# Antibody substitutions against an NAD(P)-binding domain

The target was an NAD(P)-binding domain-containing protein from Sordariomycetes.

Target sequence: MSTVLVAGGTGSIGRAIVEALVEQGKFKVTVLGRKSNAELEERLGARVIATDYGTVDGLVSILEENKVDTVISALGGLAPPDAEKALIHAAEASSVTRRFIPSVFGVKYRPEYA

Starting antibody Fv, each chain numbered sequentially: VH: QVQLQQSGPGLVKPSGTLSLTCAVSGASISRGGLWSWVRQSPGRGLEWIGGINYDGETYYSPSLKSRVTMSVDQPKNQFSLHLTSVTAADTAVYYCARTNNIGLYWGQGTLVTVSS VL: DIQLTQSPSSLSVSVGDRVTITCRASQAIGKDLAWYQQKPGKAPKLLLYAASTLRSGVPSRFSGSGSGTDFTLTISSLQPEDFATYYCQHNDLPLFFGGGTKVEIK

The predicted pose of the binder on its target:
Amino acid sequence: MSTVLVAGGTGSIGRAIVEALVEQGKFKVTVLGRKSNAELEERLGARVIATDYGTVDGLVSILEENKVDTVISALGGLAPPDAEKALIHAAEASSVTRRFIPSVFGVKYRPEYA
Amino acid sequence: QVQLQQSGPGLVKPSGTLSLTCAVSGASISRGGLWSWVRQSPGRGLEWIGGINYDGETYYSPSLKSRVTMSVDQPKNQFSLHLTSVTAADTAVYYCARTNNIGLYWGQGTLVTVSS
Amino acid sequence: DIQLTQSPSSLSVSVGDRVTITCRASQAIGKDLAWYQQKPGKAPKLLLYAASTLRSGVPSRFSGSGSGTDFTLTISSLQPEDFATYYCQHNDLPLFFGGGTKVEIK
Repeated sequence: MSTVLVAGGTGSIGRAIVEALVEQGKFKVTVLGRKSNAELEERLGARVIATDYGTVDGLVSILEENKVDTVISALGGLAPPDAEKALIHAAEASSVTRRFIPSVFGVKYRPEYA
Repeated sequence: QVQLQQSGPGLVKPSGTLSLTCAVSGASISRGGLWSWVRQSPGRGLEWIGGINYDGETYYSPSLKSRVTMSVDQPKNQFSLHLTSVTAADTAVYYCARTNNIGLYWGQGTLVTVSS
Repeated sequence: DIQLTQSPSSLSVSVGDRVTITCRASQAIGKDLAWYQQKPGKAPKLLLYAASTLRSGVPSRFSGSGSGTDFTLTISSLQPEDFATYYCQHNDLPLFFGGGTKVEIK
């Protein structure tokens, strides 16, 4: 079963993505968020890993330990500066990650031509 | 709040087919992730049999896959297990469960005895 | 194929005792491990998931630890309602369960 990680998955749009993936029953879903607690994880049906996106190596460890095949970014305006850039670098460096899907917020993350 | 109610015969003859149904309330089966069957016996302990999602895609235990079929009935909000060619080794308490990335949420279980 | 080996298979203990149960996975599974409590005649109930996260409503005397291959469930001071069988479970498909640990009154 494919493992999908949703960054920013505790925000309003990110939560909707997480809930849709979990409801399909076809994916192992892991969420990156600012905070985690049991009530939130149980409501989502998915593990939430708290991160501040502080280092690329820390993000690589998360991706590899959880065998993340696909990263979906739902990072929005409340995310730390450069969080998606660090995540992209981590996905590139990860030995198990094959795909990065930029945010449905497209405007914020898409046209930067990195 | 999701409730799982099992039904089906408690006695099955050897070489026959074990058939169980799980009715789901408090959630739509189409929105609940993976719906599983697990059994428990003194000799084998807890054993996951398989699971099915709302559109009928199945995931079966490698050890049982040749004898197992599952189905979903979305209008009735139910899912079912069929295990063929049963022997005494298939005597167990059978549970249906909702399965997600946190864990299993179990129904009440029903004992199925395989005996002549 | 993941095999989960629980130790011990049974314990005879008294109310107030500290109880420690181990679960060893045959290969690294990260933190994809859950713990269930089962009383006679009842379905298993989820206690902990993701190795160490208590399910809402589970008493704080229960704790879990581990990552990779070695995992532990601890009950800091056993209560009368804690006499039960405990199972670990690898929570990724296909699902695998440990053999169980029966915690009995001494």

Every structure and outcome here is a computed prediction, plausible but untested by experiment.

## Round 1: heavy isoleucine 102 to asparagine, light glycine 30 to tryptophan

We begin in CDR-H3, where heavy Ile102 rested against target Glu41, Glu42, Gly45 and Ala46. Light Gly30 had no lasting contact. Together, the substitutions were expected to reduce affinity sharply. No reliable binding arrangement emerged. Losing a hydrophobic anchor was one plausible cause, though the bulky tryptophan could have contributed.

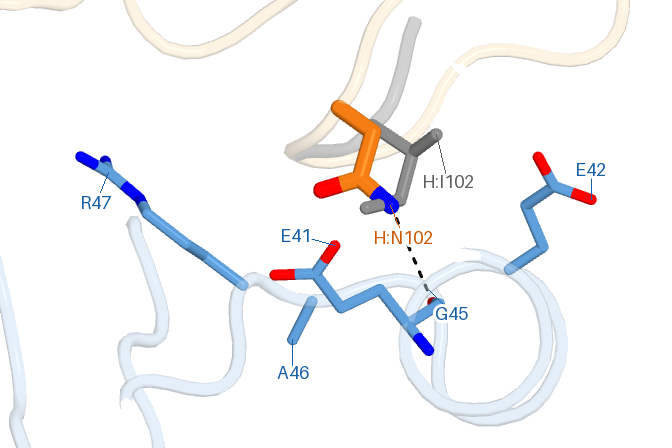
Heavy isoleucine 102 to asparagine, with the old side chain gray, the new one orange, and target residues including Glu41 and Ala46 blue. These views use one predicted model apiece and draw its polar contacts as dashes; only those that persist from model to model count as bonds in the text.

## Round 2: heavy glycine 33 to leucine, heavy asparagine 100 to glutamine

Heavy Gly33 shared a backbone hydrogen bond with target Glu23, while heavy Asn100 touched target Gly45. A large reduction in affinity was expected. The antibody could not be placed confidently, so we had no contacts to tell us which substitution mattered.

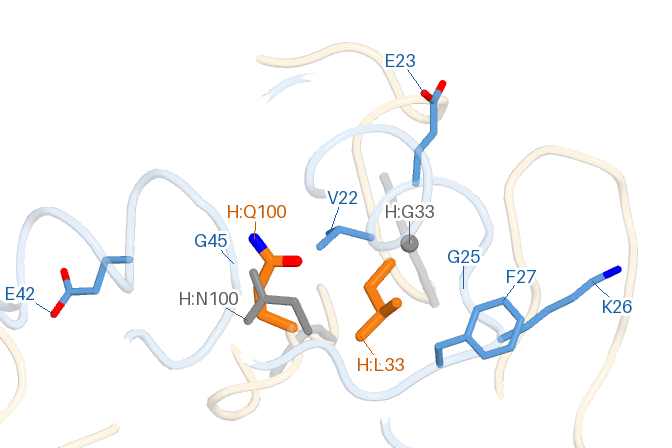
Heavy glycine 33 to leucine and asparagine 100 to glutamine, with target Glu23 and Gly45.

## Round 3: heavy glutamate 57 to tyrosine

In CDR-H2, heavy Glu57 formed a salt bridge with target Lys26. This substitution was expected to enhance affinity, and it gave us a new incumbent. The tyrosine lay against Lys26, and heavy Asn53 gained a hydrogen bond to the target Gln24 backbone, although heavy Asp55 lost its bridge to Lys26. Remember that lysine has a long hydrocarbon stem: covering it with a ring may have been worth more than exposed charge pairing.

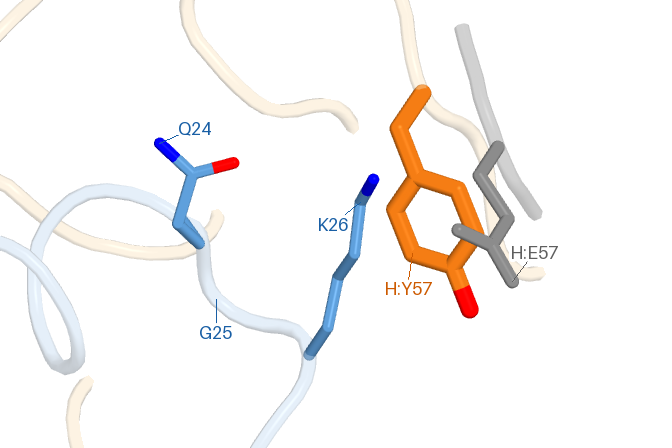
Heavy glutamate 57 to tyrosine, beside target Gln24, Gly25 and Lys26.

## Round 4: light tyrosine 49 to proline

Light Tyr49, a framework residue, touched target Ala38 and Glu41, hydrogen-bonding to the former's backbone and to the latter. Proline was expected to reduce affinity greatly. It made no persistent contact, and light Ser56 lost its hydrogen bond to target Glu42. Lacking tyrosine's reach and hydroxyl, proline probably left this helix poorly held.

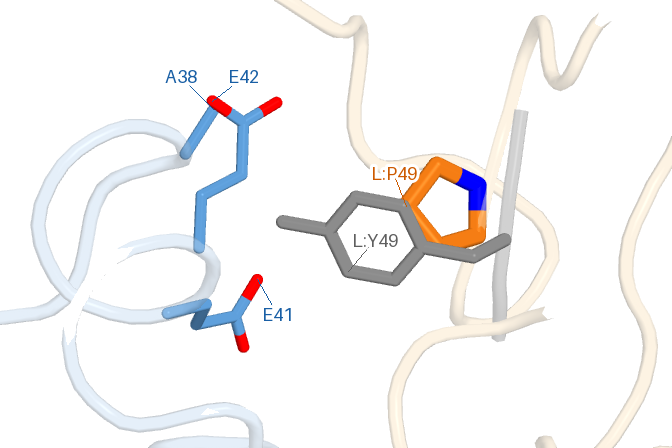
Light tyrosine 49 to proline, facing target Ala38, Glu41 and Glu42.

## Round 5: heavy isoleucine 102 to histidine

Heavy Ile102 still covered target Glu41, Glu42, Gly45 and Ala46. Here the expectation was a steep reduction in affinity. The complex took no dependable shape, suggesting that a rigid, polar ring fitted this patch badly.

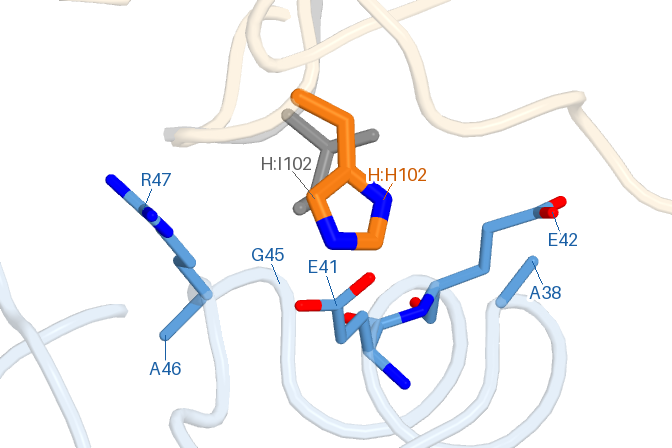
Heavy isoleucine 102 to histidine, overlaid on the incumbent's pose near target Glu41, Glu42 and Ala46.

## Round 6: heavy tyrosine 57 to glutamate, heavy asparagine 101 to threonine, light arginine 55 to histidine

Heavy Tyr57 lay along target Lys26, and light Arg55 paired with target Glu42. Heavy Asn101 touched target Lys28 and hydrogen-bonded to the backbone at Phe27, Val29 and Gly45. The combination was expected to reduce affinity substantially. Glu57 restored its salt bridge, but His55 offered a hydrogen bond in place of charge pairing, and Thr101 lost the bonds to Phe27 and Val29. Those losses probably mattered, though none was isolated.

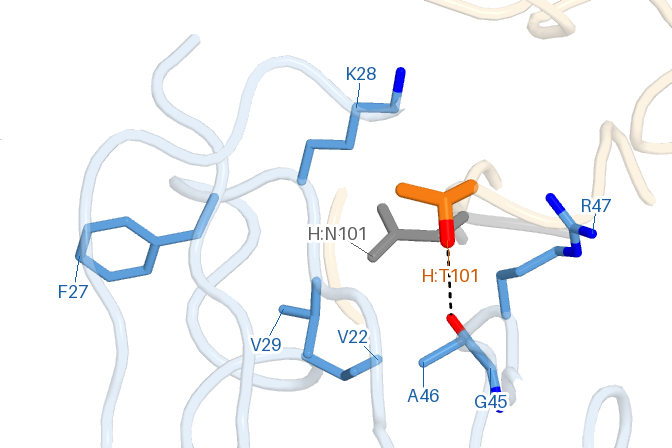
Heavy asparagine 101 to threonine, among target Phe27, Lys28, Val29 and Gly45.

## Round 7: heavy tyrosine 57 to glutamate, heavy leucine 104 to isoleucine, light arginine 55 to leucine

Again, heavy Tyr57 covered target Lys26 and light Arg55 bridged to target Glu42; heavy Leu104 had no regular contact. Reduced affinity was expected. Glu57 only grazed Lys26, Leu55 touched Glu42 without complementing its charge, and Ile104 stayed uninvolved. Undoing round 3 likely explained part of the decline.

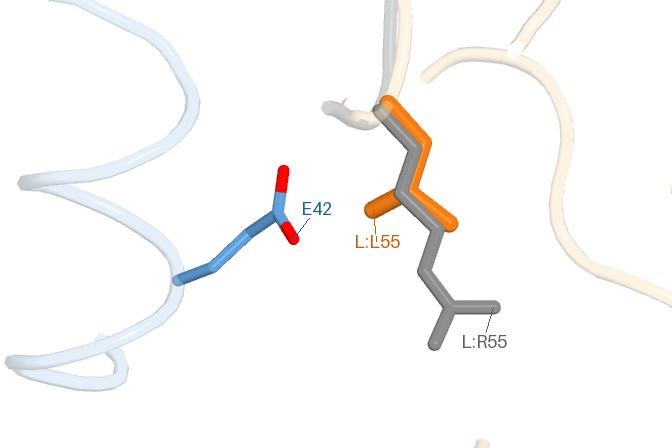
Light arginine 55 to leucine, next to target Glu42.

## Round 8: heavy asparagine 53 to tyrosine

Heavy Asn53 nestled against target Gln24 and hydrogen-bonded to its backbone. Tyrosine was expected to reduce affinity severely. No convincing complex formed in the prediction; perhaps the ring could not reproduce the amide's close approach to the backbone.

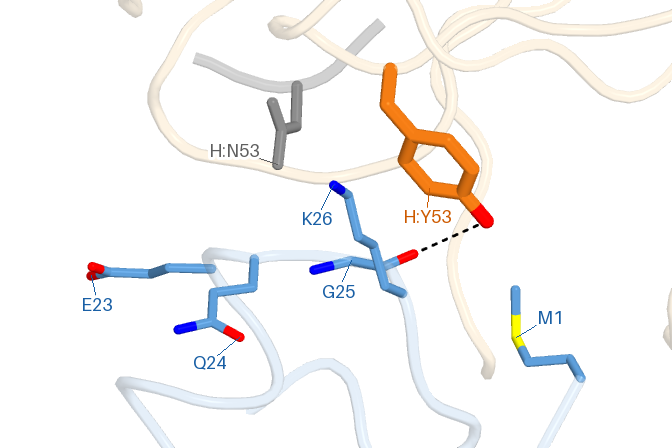
Heavy asparagine 53 to tyrosine, near target Gln24, Gly25 and Lys26.

## Round 9: heavy arginine 31 to lysine

In the incumbent, heavy Arg31 of CDR-H1 only brushed target Glu23. Affinity was expected to stay about the same, so the incumbent remained. Lysine formed a salt bridge with Glu23, while heavy Asn101 lost its bond to the target Phe27 backbone. Either positive side chain apparently served.

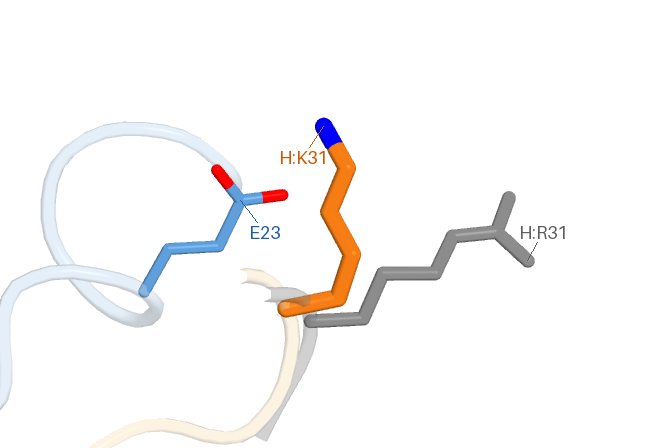
Heavy arginine 31 to lysine, opposite target Glu23.

## Round 10: heavy isoleucine 102 to valine, light serine 56 to tryptophan

Heavy Ile102 occupied its patch from target Glu41 to Ala46, and light Ser56 hydrogen-bonded through its backbone to target Glu42. The pair was expected to reduce affinity. Yet valine kept the same neighbors, and tryptophan preserved the bond while reaching target Glu39. The contacts did not explain this result.

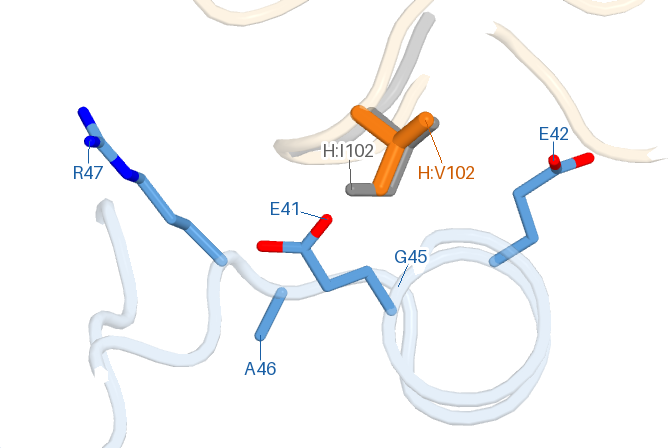
Heavy isoleucine 102 to valine, against target Glu41, Glu42, Gly45 and Ala46.

## Round 11: heavy asparagine 53 to aspartate, heavy asparagine 101 to arginine, light arginine 55 to glutamine

Heavy Asn53 and Asn101 both hydrogen-bonded to the target backbone, and light Arg55 paired with target Glu42. We saw a large expected reduction in affinity. The antibody found no trustworthy position. Aspartate's side chain normally cannot donate a hydrogen bond, arginine is much longer than asparagine, and glutamine is uncharged, so any could have been responsible.

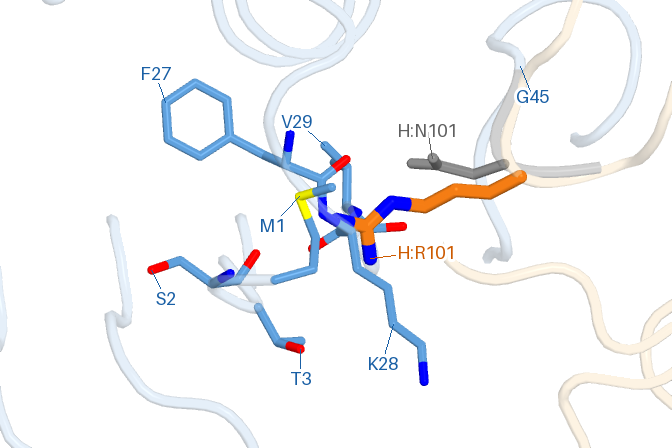
Heavy asparagine 101 to arginine, superimposed on the incumbent's pose near target Phe27, Lys28 and Val29.

## Round 12: heavy glycine 33 to methionine, heavy tyrosine 54 to lysine

By now, heavy Gly33 merely skimmed target Val22, Glu23 and Gly25. Heavy Tyr54 touched target Glu23 and hydrogen-bonded to Gln24. These substitutions were expected to enhance affinity, and the variant became the incumbent. Met33 reached target Met1 and Val22, Lys54 stayed against Glu23, and heavy Tyr59 gained a bond to the target Gly25 backbone. Added hydrophobic contact and positive charge near a glutamate could each have helped. Methionine's flexibility might explain the contrast with leucine in round 2, but neither was tested alone.

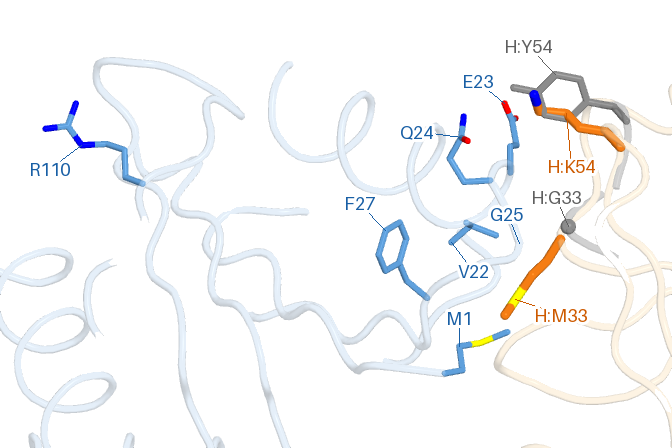
Heavy glycine 33 to methionine and tyrosine 54 to lysine, with target Met1, Val22 and Glu23.

## Round 13: heavy arginine 31 to lysine, heavy glycine 32 to asparagine, heavy isoleucine 102 to leucine

Heavy Arg31 now bridged to target Glu23, heavy Gly32 grazed target Val22 and Glu23, and heavy Ile102 held its usual patch. Enhanced affinity was expected, and all three substitutions entered the incumbent. Lys31 kept the bridge, Asn32 remained peripheral, and Leu102 touched target Glu41, Glu42 and Ala46. Heavy Asn101 gained contact with target Val29 and Ala46, and heavy Tyr105 bonded to Glu42, although light Asp92 lost its bridge to target Lys28. Leucine may have reseated CDR-H3, but we could not separate its contribution.

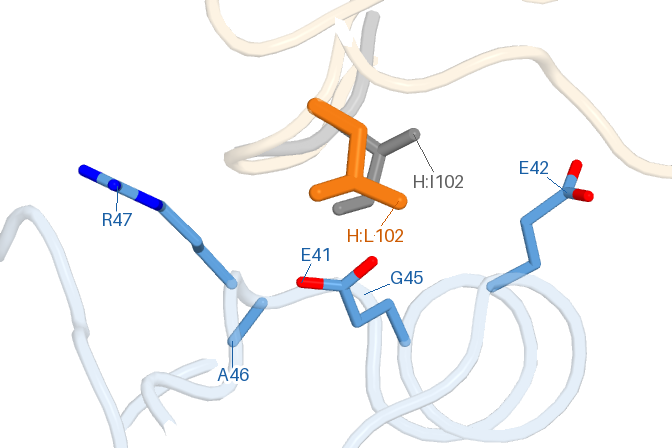
Heavy isoleucine 102 to leucine, alongside target Glu41, Glu42 and Ala46.

## Round 14: heavy asparagine 53 to threonine, light tyrosine 49 to arginine, light asparagine 91 to glutamate

Heavy Asn53 hydrogen-bonded to the target Gln24 backbone, light Tyr49 to target Glu41, and the light Asn91 backbone to target Lys28. This set was expected to reduce affinity drastically. Notice that salt bridges appeared anyway: Arg49 with target Glu41 and Glu42, and Glu91 with target Arg47. However, Thr53 lost the Gln24 bond, and heavy Asn100 and Asn101 loosened their hold on target Gly45. The new charge pairs seemingly could not compensate for a poorer fit.

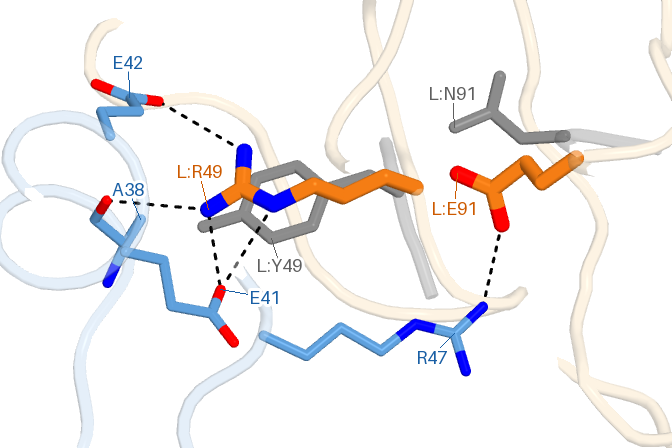
Light tyrosine 49 to arginine and asparagine 91 to glutamate, with target Glu41, Glu42 and Arg47.

## Round 15: heavy serine 30 to asparagine, heavy leucine 102 to asparagine

Heavy Ser30 scarcely reached target Glu23, while heavy Leu102 leaned on target Glu41, Glu42 and Ala46. The substitutions were expected to reduce affinity. Asn30 remained marginal. Asn102 bonded to the Glu41 backbone and still touched Ala46, but left Glu42, as did heavy Tyr105. Reduced hydrophobic coverage was the likelier cause.

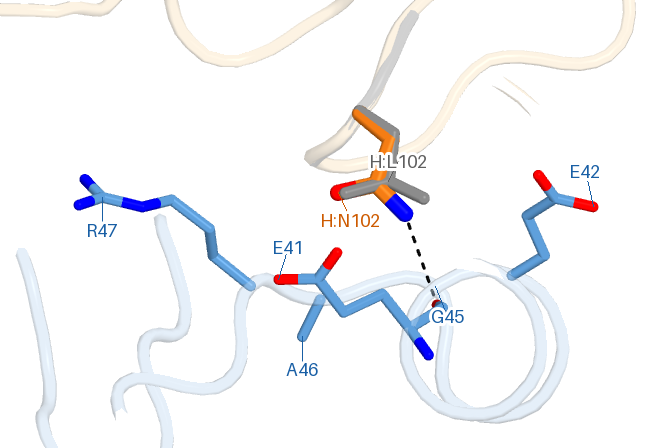
Heavy leucine 102 to asparagine, near target Glu41, Glu42 and Ala46.

## What this target wants from a binder

The best design came from round 13, with greatly enhanced predicted affinity over the start. It carried heavy Lys31, Asn32, Met33, Lys54, Tyr57 and Leu102, with the light chain unchanged.

Final sequence: VH: QVQLQQSGPGLVKPSGTLSLTCAVSGASISKNMLWSWVRQSPGRGLEWIGGINKDGYTYYSPSLKSRVTMSVDQPKNQFSLHLTSVTAADTAVYYCARTNNLGLYWGQGTLVTVSS VL: DIQLTQSPSSLSVSVGDRVTITCRASQAIGKDLAWYQQKPGKAPKLLLYAASTLRSGVPSRFSGSGSGTDFTLTISSLQPEDFATYYCQHNDLPLFFGGGTKVEIK

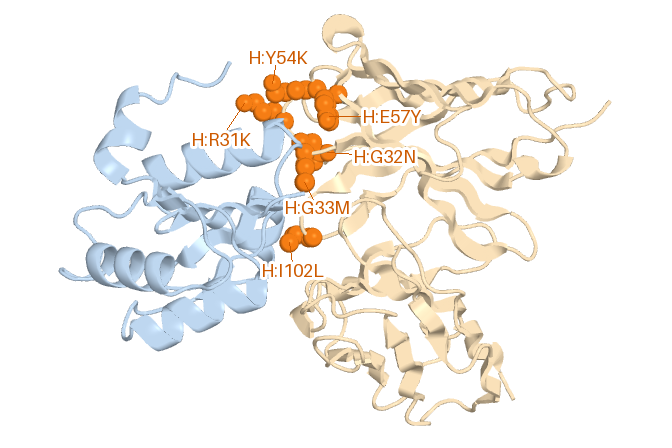
The final complex, with the target pale blue, the antibody pale orange and substituted side chains as orange spheres.

So what should we take away? The predictions favored leucine or isoleucine at heavy 102, covering target Glu41, Glu42 and Ala46, and asparagines at heavy 53 and 101, hydrogen-bonding to the target backbone. They favored tyrosines at heavy 57, against target Lys26, and light 49, against target Glu41. Positive side chains suited heavy 31 and light 55, opposite target Glu23 and Glu42. Flexible, hydrophobic heavy Met33 and positive heavy Lys54 were favored as a pair.

The predictions argued against polar residues at heavy 102, proline at light 49, and replacing either backbone-binding asparagine, though much of that evidence came from combined substitutions. Above all, they favored close fit and backbone hydrogen bonds over simply adding salt bridges.